# Swapping residues in an antibody against an Acidilobus PPC domain-containing protein

The target is a PPC domain-containing protein from Acidilobus: MRAVEVSLSPSSLIIARLHPGEELLESVRQLSRKYSISGGLIVAIGGLKHLEVGVYKQGKYDVQSFDAGEGETIELTSAVGSLALDETGAPSPHIHVTAALPDHQPVSGHLLKGVVSPLAEVFIVSASGTLRRLMDQSIGLPALTL

The starting antibody Fv, numbered sequentially along each chain: VH: EVQLVESGGGLVQPKGSLKLSCAASGFKFFFNTMNWVRQAPGKGLEWVARIYNIFDSYVTYYADSVKDRFTISRDDSQSMLYLQMNNLKTEDTAMYYCVRSSFGYWGQGTSVTVSS VL: DIQMTQSPASLSASVGETVTITCRASGNINDYFAWFQQKQGKSPQLLVYNADSLADGVPSRFSGSGSGTQYSLKINSLQPEDFGSYYCQHAAEYGSTFGGGTKLEIK

Backbone model:
Amino acid sequence: MRAVEVSLSPSSLIIARLHPGEELLESVRQLSRKYSISGGLIVAIGGLKHLEVGVYKQGKYDVQSFDAGEGETIELTSAVGSLALDETGAPSPHIHVTAALPDHQPVSGHLLKGVVSPLAEVFIVSASGTLRRLMDQSIGLPALTL
Amino acid sequence: EVQLVESGGGLVQPKGSLKLSCAASGFKFFFNTMNWVRQAPGKGLEWVARIYNIFDSYVTYYADSVKDRFTISRDDSQSMLYLQMNNLKTEDTAMYYCVRSSFGYWGQGTSVTVSS
Amino acid sequence: DIQMTQSPASLSASVGETVTITCRASGNINDYFAWFQQKQGKSPQLLVYNADSLADGVPSRFSGSGSGTQYSLKINSLQPEDFGSYYCQHAAEYGSTFGGGTKLEIK
Repeated sequence: MRAVEVSLSPSSLIIARLHPGEELLESVRQLSRKYSISGGLIVAIGGLKHLEVGVYKQGKYDVQSFDAGEGETIELTSAVGSLALDETGAPSPHIHVTAALPDHQPVSGHLLKGVVSPLAEVFIVSASGTLRRLMDQSIGLPALTL
Repeated sequence: EVQLVESGGGLVQPKGSLKLSCAASGFKFFFNTMNWVRQAPGKGLEWVARIYNIFDSYVTYYADSVKDRFTISRDDSQSMLYLQMNNLKTEDTAMYYCVRSSFGYWGQGTSVTVSS
Repeated sequence: DIQMTQSPASLSASVGETVTITCRASGNINDYFAWFQQKQGKSPQLLVYNADSLADGVPSRFSGSGSGTQYSLKINSLQPEDFGSYYCQHAAEYGSTFGGGTKLEIK
């Protein structure tokens, strides 16, 4: 186990309401840039018109897409993730979701795309300092560098 | 062991086209942002293009010198990186390197010569 | 766009000497900064990342330092295998920028 203790930033909670057509990951990246968030916890709930999720399978992500029809929504019941910066300083959100399709069937996975409709609420708890997500050679994938 | 092997270089006339390939092995390619970097004979290094991974929606960026002429792409199922080069100019003559982000792993390069 | 001004363009030194190569950025790059070595006829090799972290397998006689807009690579006790070209690099989301290079030659 690797762990670090960090302080919260002075403005430690960022709250955003996303509008129809906005995309959840890109909105988190924009919030990271706008508020200079270099590390933190992401939580979101809301409704989606379009959802793409993946699971790791045999060396790649097995991606599934879901669309809500007219008058329907995909209920984003939870989105939880971490925000860090990559080796270039770019925002690197890592978010997993659970959602309910219009027929209440659950879907979940690594968030690849979430198009909001009718709205979503995003909360970011901002840490002081910089968290990075870099390649970890021992496991062969980008990881929080602690 | 990490390996990046470029191919597809050669001699081409101005305004011609060429497609470079890079075969990757020894690491989980789909997790990695990939780059092309070039070096003209006797000159320094010049970054050319970048393609992010699936988690950043495969977003691409290009150096101004190649924008609208070059297209970077990838095939994660085959662990391949590509550079489609169109409307080539003599100043595109260089060794082209396939580079994994954080720039710790570079291929050996493939040579492109643009001359009449 | 961030521009990287690397100096000197060339440098002659004897084995055992200590040399310093510098890079100046046109704006603050927050240590998203690296150094590379390129030997004649070979691909570049990463020496230093995050301004001051040595890449795996790089001898401890190499060190990086600096912050903000000023960065340096120091080579203590220069060895014959150290001559070649050196490049600094700034990385950003939208791309990367290399310095013009420094050719290190043995006297």

Every structure and every effect on binding described here is a computed prediction, not a measurement.

1. What does the swap H:I54L do? (H: and L: mark the antibody's heavy and light chains; target residues have no prefix.) H:I54, in CDR-H2, rests against L112. The variant ranks higher and becomes the incumbent, the design on which the next swaps are made. Leucine keeps the L112 contact, and elsewhere H:K28 gains a hydrogen bond to the I139 backbone. Moving the side chain's branch point outward may let the heavy chain settle more comfortably.

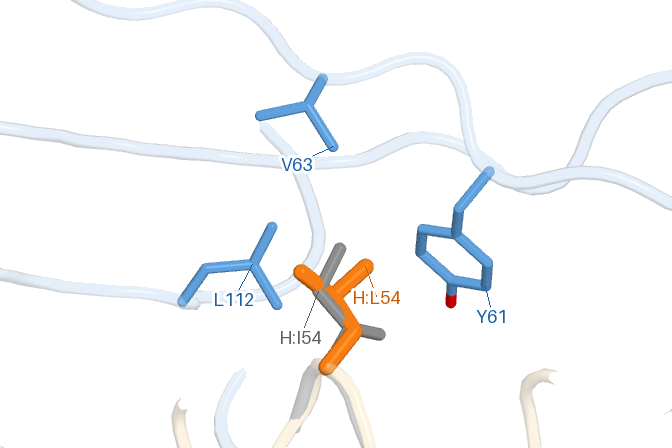
H:I54L near Y61, V63 and L112, with the old side chain gray, the new one orange and target residues blue. Only one of the repeated predictions is pictured each time, with dashes for its possible hydrogen bonds; the text counts only contacts that most of the models share.

2. How does H:F31Y + H:L54V fare? H:F31, in CDR-H1, lies against Y61, L141 and P142, while H:L54 meets L112. This variant is a poorer predicted binder, and the incumbent stays. It cannot be placed reliably on the target, so its contacts are unknown. Valine may be too short to meet L112 well, but the effects of the two swaps cannot be separated.

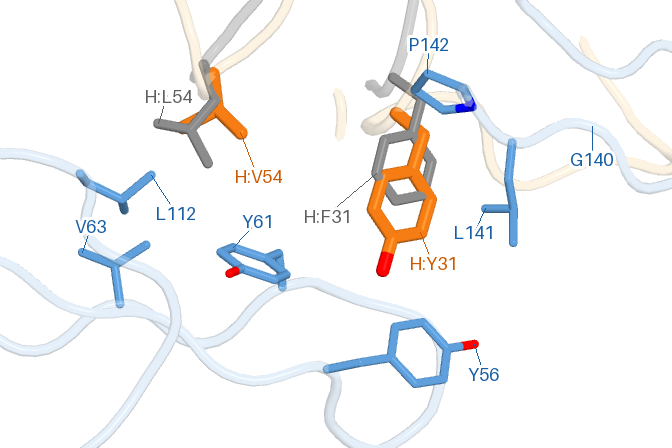
H:F31Y + H:L54V, with target residues including Y61, L112, L141 and P142.

3. What about H:L54W + L:Y32F? H:L54 touches L112, and L:Y32, in CDR-L1, lies against E87, T88, G89 and R132. The pair is expected to hurt greatly and is dropped. No dependable bound structure emerges. Tryptophan could crowd the L112 site, or the lost tyrosine hydroxyl could matter among such polar neighbors.

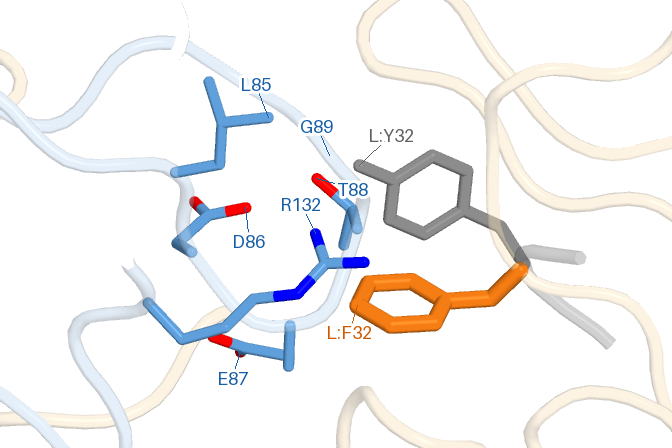
L:Y32F beside the target's L85 to G89 stretch and R132.

4. Does H:S102H + H:Y105Q make a difference? In CDR-H3, H:S102 sits against E87 and H:Y105 only grazes Q137. The ranking is about the same, so the incumbent is kept. Histidine reaches M135 as well as E87, while glutamine makes no lasting contact. A small gain may offset a small loss, or neither may matter much.

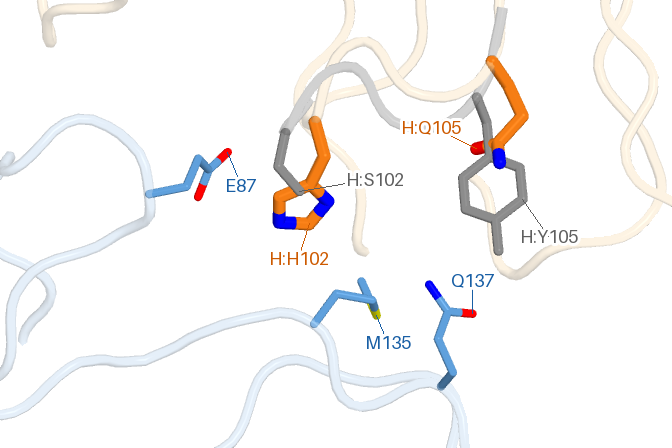
H:S102H + H:Y105Q with target residues E87, M135 and Q137.

5. What follows from H:Y52V + H:F55V, both in CDR-H2? H:Y52 brushes D86 and T88. H:F55 nestles against Y61, H110 and L112, and its backbone hydrogen-bonds to R29. The variant is predicted to bind far more weakly and is set aside. Its placement is uncertain. Valine probably cannot cover the surface that the H:F55 ring does, though losing H:Y52 may also contribute.

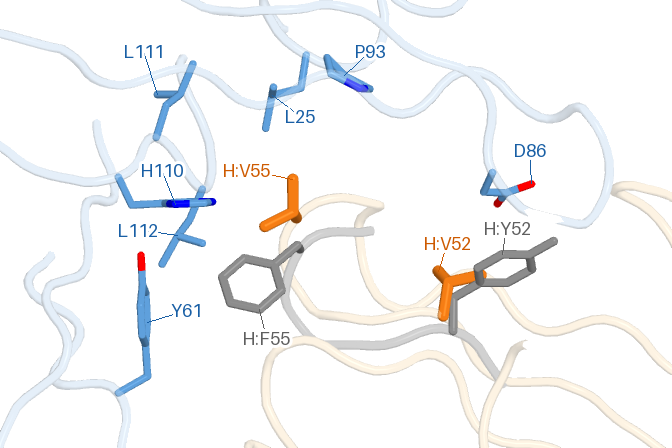
H:Y52V + H:F55V, with target residues including Y61, D86, H110 and L112.

6. How does the model judge H:F31E + H:S101N? H:F31 contacts Y61, L141 and P142, and H:S101, in CDR-H3, just reaches E87. By the model, the variant is much less likely to bind, and neither swap is kept. There is no trustworthy structure to inspect. Burying glutamate's charge in a largely nonpolar patch is a plausible cost; the asparagine's share is unknown.

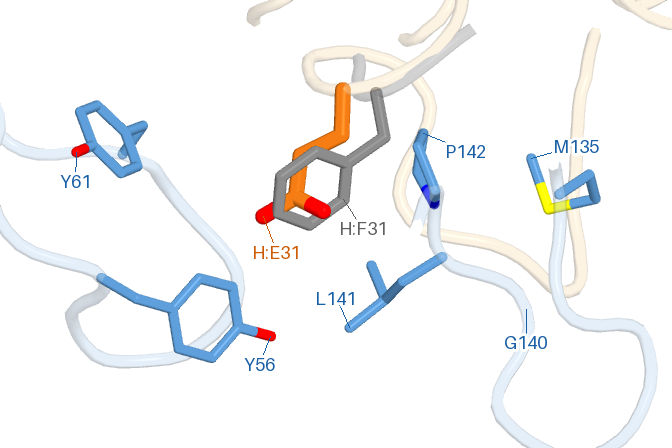
H:F31E among target residues including Y56, Y61, L141 and P142.

7. Where does H:F30I + H:L54P land? H:F30, in CDR-H1, spreads over Y56, G59, K60 and Y61, and H:L54 meets L112. The variant ranks far lower, leaving the incumbent in place. The model settles on no clear binding arrangement. Proline restricts the backbone and could distort CDR-H2 right beside H:F55, although the isoleucine may play a part too.

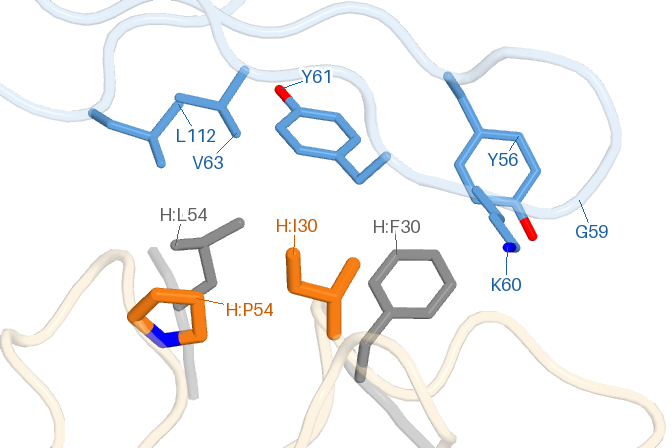
H:F30I + H:L54P, with target residues including Y56, K60, Y61 and L112.

8. And H:F30P + H:F103H? H:F30 covers Y56 and G59 through Y61, whereas H:F103, in CDR-H3, has no consistent partner on the target. The pair is expected to help, and both swaps enter the incumbent. Proline makes no stable contact, but histidine meets M135 and Q137. H:R50 now touches T88, H:Y52 hydrogen-bonds to it, and H:F55 takes over P142 from H:F31. Meanwhile H:F55 leaves L112 and L:Y32 leaves G89. The interface seems to shift as a whole, so neither swap can take sole credit.

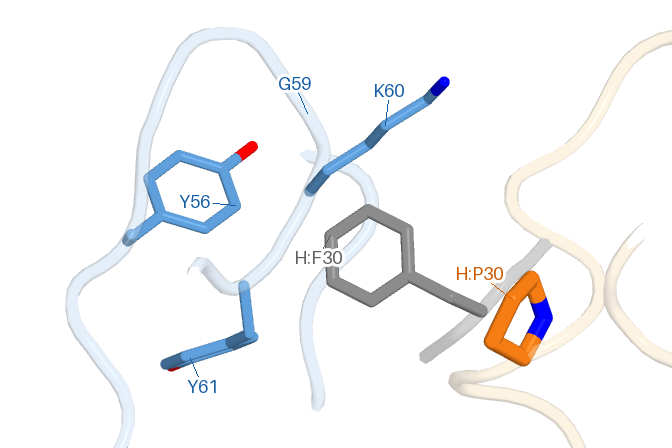
H:F30P with target residues Y56, G59, K60 and Y61.

9. What happens with H:F31Y + L:A91I? H:F31 now lies against Y56, Y61 and L141, and L:A91, in CDR-L3, skims E87 and T88. The variant is predicted to bind more tightly and replaces the incumbent. Tyrosine stays against Y61 and L141 and adds a hydrogen bond to the Y61 backbone, while isoleucine presses on T88. L:Y32 gains contact with G89 and R132, and H:L54 loses contact with Y61. Both the new bond and the fuller packing could contribute. H:F31Y also appeared in variant 2, which casts suspicion on the valine there, though the surrounding design has changed.

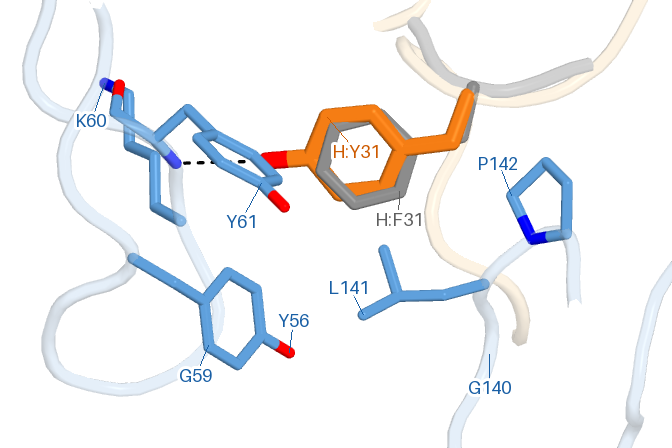
H:F31Y among target residues including Y56, Y61, L141 and P142.

10. How does H:D56S + L:A92S compare? H:D56, in CDR-H2, forms a salt bridge with R29 but also sits near the negative charge of D86. L:A92, in CDR-L3, grazes T88. The result is a better predicted binder and the new incumbent. Both serines touch their predecessors' neighbors only lightly, and H:S57 gains a hydrogen bond to R29. Relieving repulsion from D86 while keeping R29 engaged may outweigh the lost salt bridge, though L:A92S could also contribute.

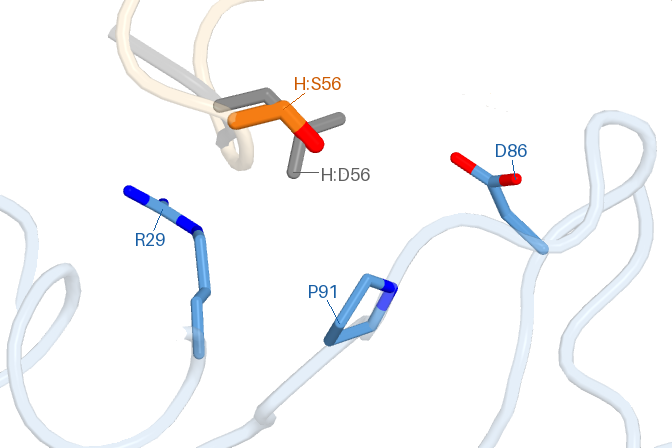
H:D56S with target residues R29, D86 and P91.

11. What is the effect of H:S102T + H:H103S? H:S102 now touches M135, and H:H103 rests on Q137 and hydrogen-bonds to it. Predicted binding is essentially unchanged, and the swaps are not adopted. Threonine lies against E87 and T88, the new serine loses hold of the target, and H:S101 trades packing against E87 for a hydrogen bond to it. Gains around E87 may balance the loss at Q137.

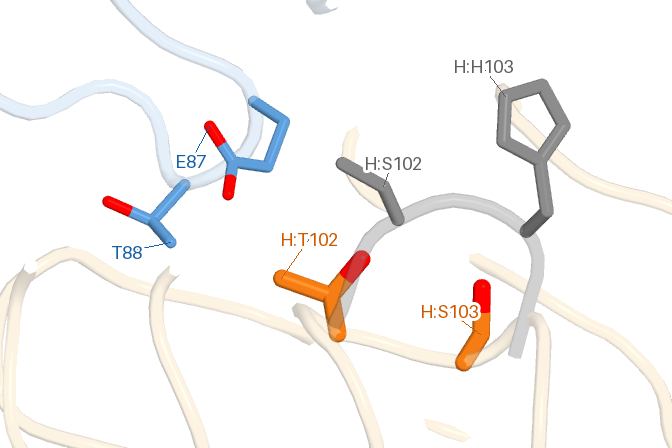
H:S102T + H:H103S near target residues E87 and T88, with the old binder overlaid on the new pose.

12. What does H:K28H + H:L54Y bring? H:K28, in CDR-H1, hydrogen-bonds to Y56 and the I139 backbone and lies along G140; H:L54 touches L112. The variant ranks much lower and is discarded. Histidine merely brushes G59. Tyrosine still meets L112, but H:F55 loses H110, H:S57 its bond to R29, and L:Y32 its contact with E87. Histidine probably lacks lysine's reach, and the bulkier tyrosine may displace its neighbors.

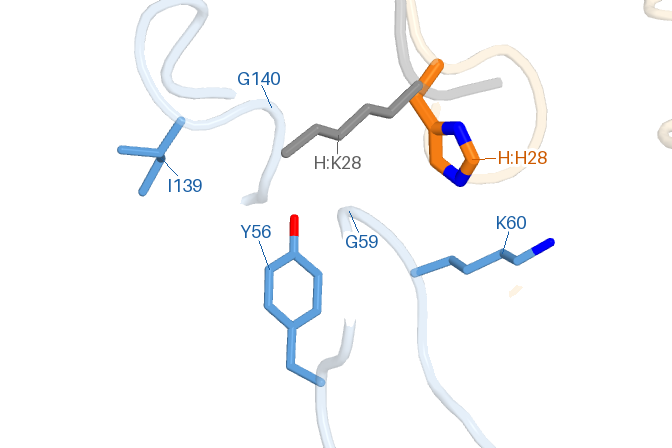
H:K28H, with target residues including Y56, G59, I139 and G140.

13. Does H:S56L alter the picture? The serine makes only glancing contact with R29 and D86. The variant ranks about level with the incumbent, which stays. Leucine skims those residues and the target's A90, P91 and S92. L:Y94 gains a hydrogen bond to R33, while the H:F55 backbone loses its bond to R29. The position appears to have room for a larger neutral side chain without offering it a snug fit.

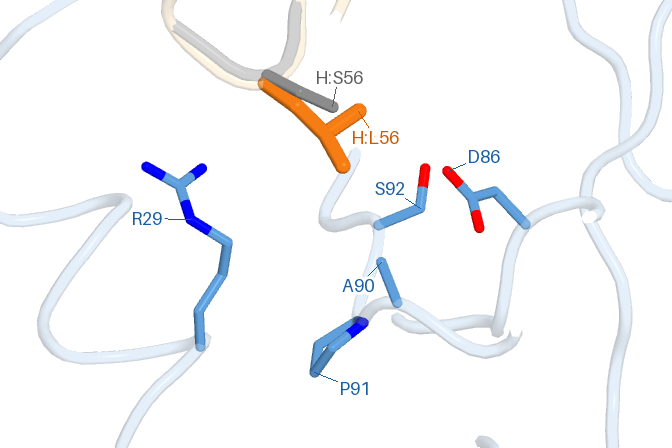
H:S56L with target residues R29, D86, A90, P91 and S92.

14. What comes of L:E93N? This CDR-L3 glutamate forms a salt bridge with R33, rests on A90 and shares a backbone-to-backbone hydrogen bond with T88. The swap is expected to hurt badly, so glutamate stays. Asparagine preserves the backbone bond and the A90 contact, but the salt bridge is gone. With nothing else swapped, the lost charge pairing is the likely cause.

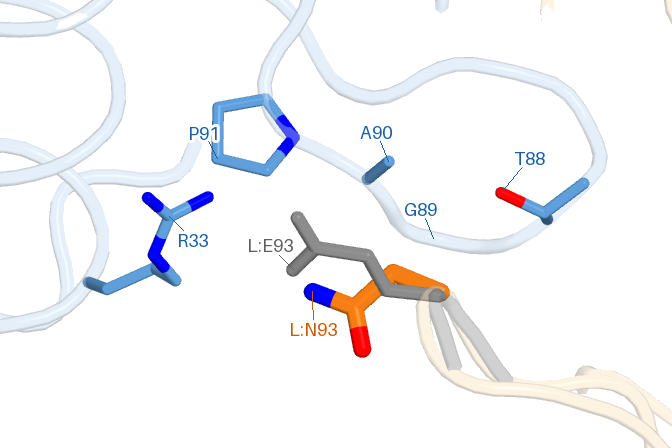
L:E93N beside the target's R33 and T88 to P91 stretch.

15. How does H:Y31D + H:S102Y turn out? H:Y31 lies against Y61 and L141 and bonds to the Y61 backbone, while H:S102 touches M135. This is a far poorer predicted binder and is not kept. Aspartate still contacts Y61 and L141, with a hydrogen bond to Y61, and the new tyrosine meets E87 and T88. H:K28 gives up I139 and G140 to lean on Y56 and L141, H:P30 meets Y61, and H:Y52 loses its bond to T88. As in variant 6, an acid may suit the L141 patch poorly, though added bulk in CDR-H3 could also disturb the fit.

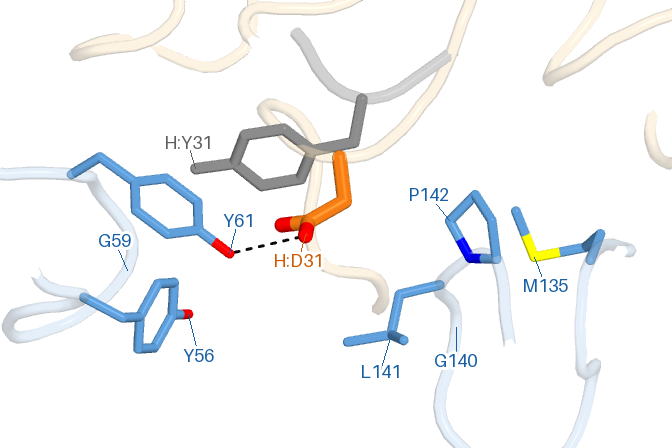
H:Y31D among target residues including Y56, Y61, G140 and L141.

16. What does H:L54E do by itself? The leucine's partner is L112. Binding is predicted to be much weaker, and the incumbent stands. Glutamate only grazes V63 and L112, and the hydrogen bonds from H:S57 to R29 and from H:H103 to Q137 disappear. A charged group probably matches this hydrophobic spot badly, with effects that spread beyond its own loop.

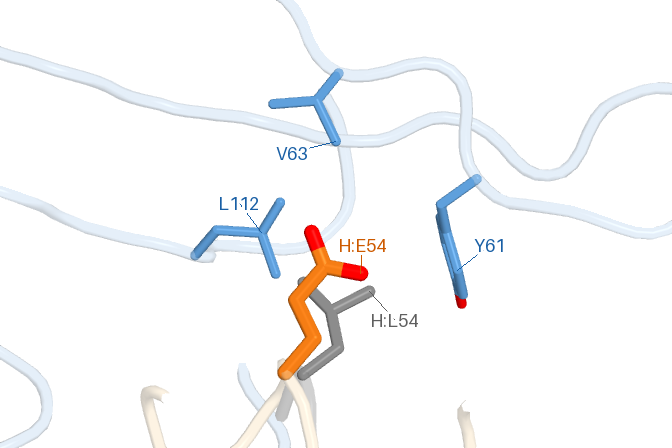
H:L54E with target residues Y61, V63 and L112.

17. How about H:K28I? The lysine bonds to Y56 and the I139 backbone and runs alongside G140. The model makes this variant less likely to bind, so lysine is retained. Isoleucine just reaches G140, and the bonds from H:Y31 to the Y61 backbone and from H:H103 to Q137 are lost. Its shorter, nonpolar side chain cannot replace lysine's hydrogen bonds, which probably explains the drop.

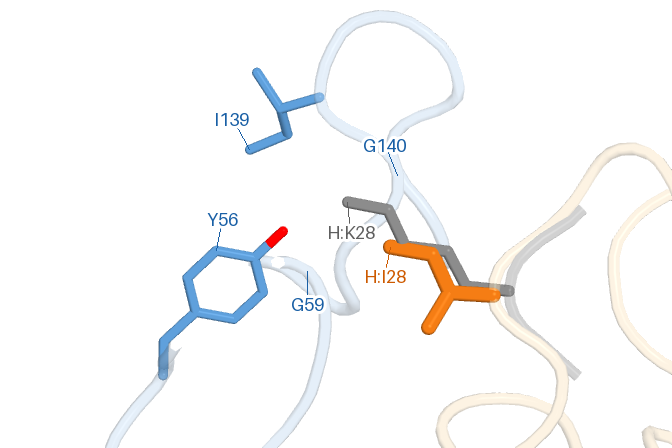
H:K28I with target residues Y56, G59, I139 and G140.

The best design overall is variant 10, which ranks far higher than the start and has a confidently predicted interface. It carries H:F30P + H:F31Y + H:I54L + H:D56S + H:F103H + L:A91I + L:A92S.

Its sequence is: VH: EVQLVESGGGLVQPKGSLKLSCAASGFKFPYNTMNWVRQAPGKGLEWVARIYNLFSSYVTYYADSVKDRFTISRDDSQSMLYLQMNNLKTEDTAMYYCVRSSHGYWGQGTSVTVSS VL: DIQMTQSPASLSASVGETVTITCRASGNINDYFAWFQQKQGKSPQLLVYNADSLADGVPSRFSGSGSGTQYSLKINSLQPEDFGSYYCQHISEYGSTFGGGTKLEIK

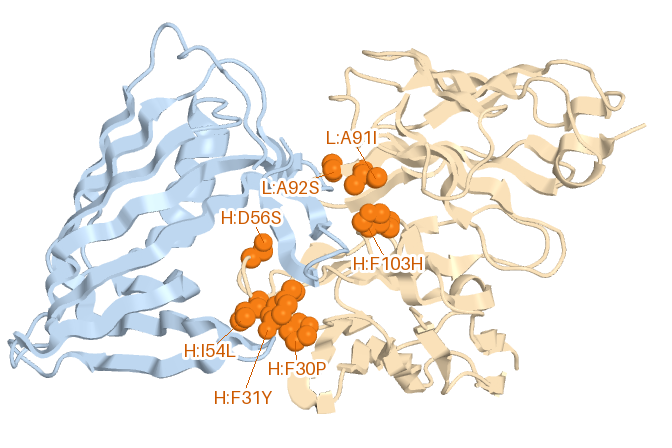
The whole final complex, with the target pale blue, the binder pale orange and the side chains that differ from the start shown as orange spheres.

What does this target want from a binder? The clearest evidence comes from single swaps. The predictions favor leucine at H:54 against L112, a negative charge at L:93 to pair with R33, and a long hydrogen-bond donor, lysine, at H:28 to reach Y56 and the I139 backbone.

Paired swaps and modelled contacts suggest the rest. The predictions favor aromatic rings at H:31 and H:55 over the surface around Y61 and L141, with tyrosine at H:31 also bonding to the target's backbone. The E87 to A90 stretch is held by H:R50, H:Y52, H:S101, L:Y32, L:I91 and L:E93, through a mix of packing and hydrogen bonds. A neutral residue seems to suit H:56, near D86, with H:S57 engaging R29. Histidine at H:103 offers a bond to Q137, although CDR-H3 tolerates some alternatives, and H:30 need not be aromatic.

The predictions argue against putting an acid at H:54, removing the charge at L:93, or giving H:28 a shorter, nonpolar side chain. Less certainly, since these swaps came in pairs, they disfavor acids at H:31, valine, proline or large rings at H:54, tyrosine at H:102, loss of the rings at H:52 and H:55, and loss of the hydroxyl at L:32.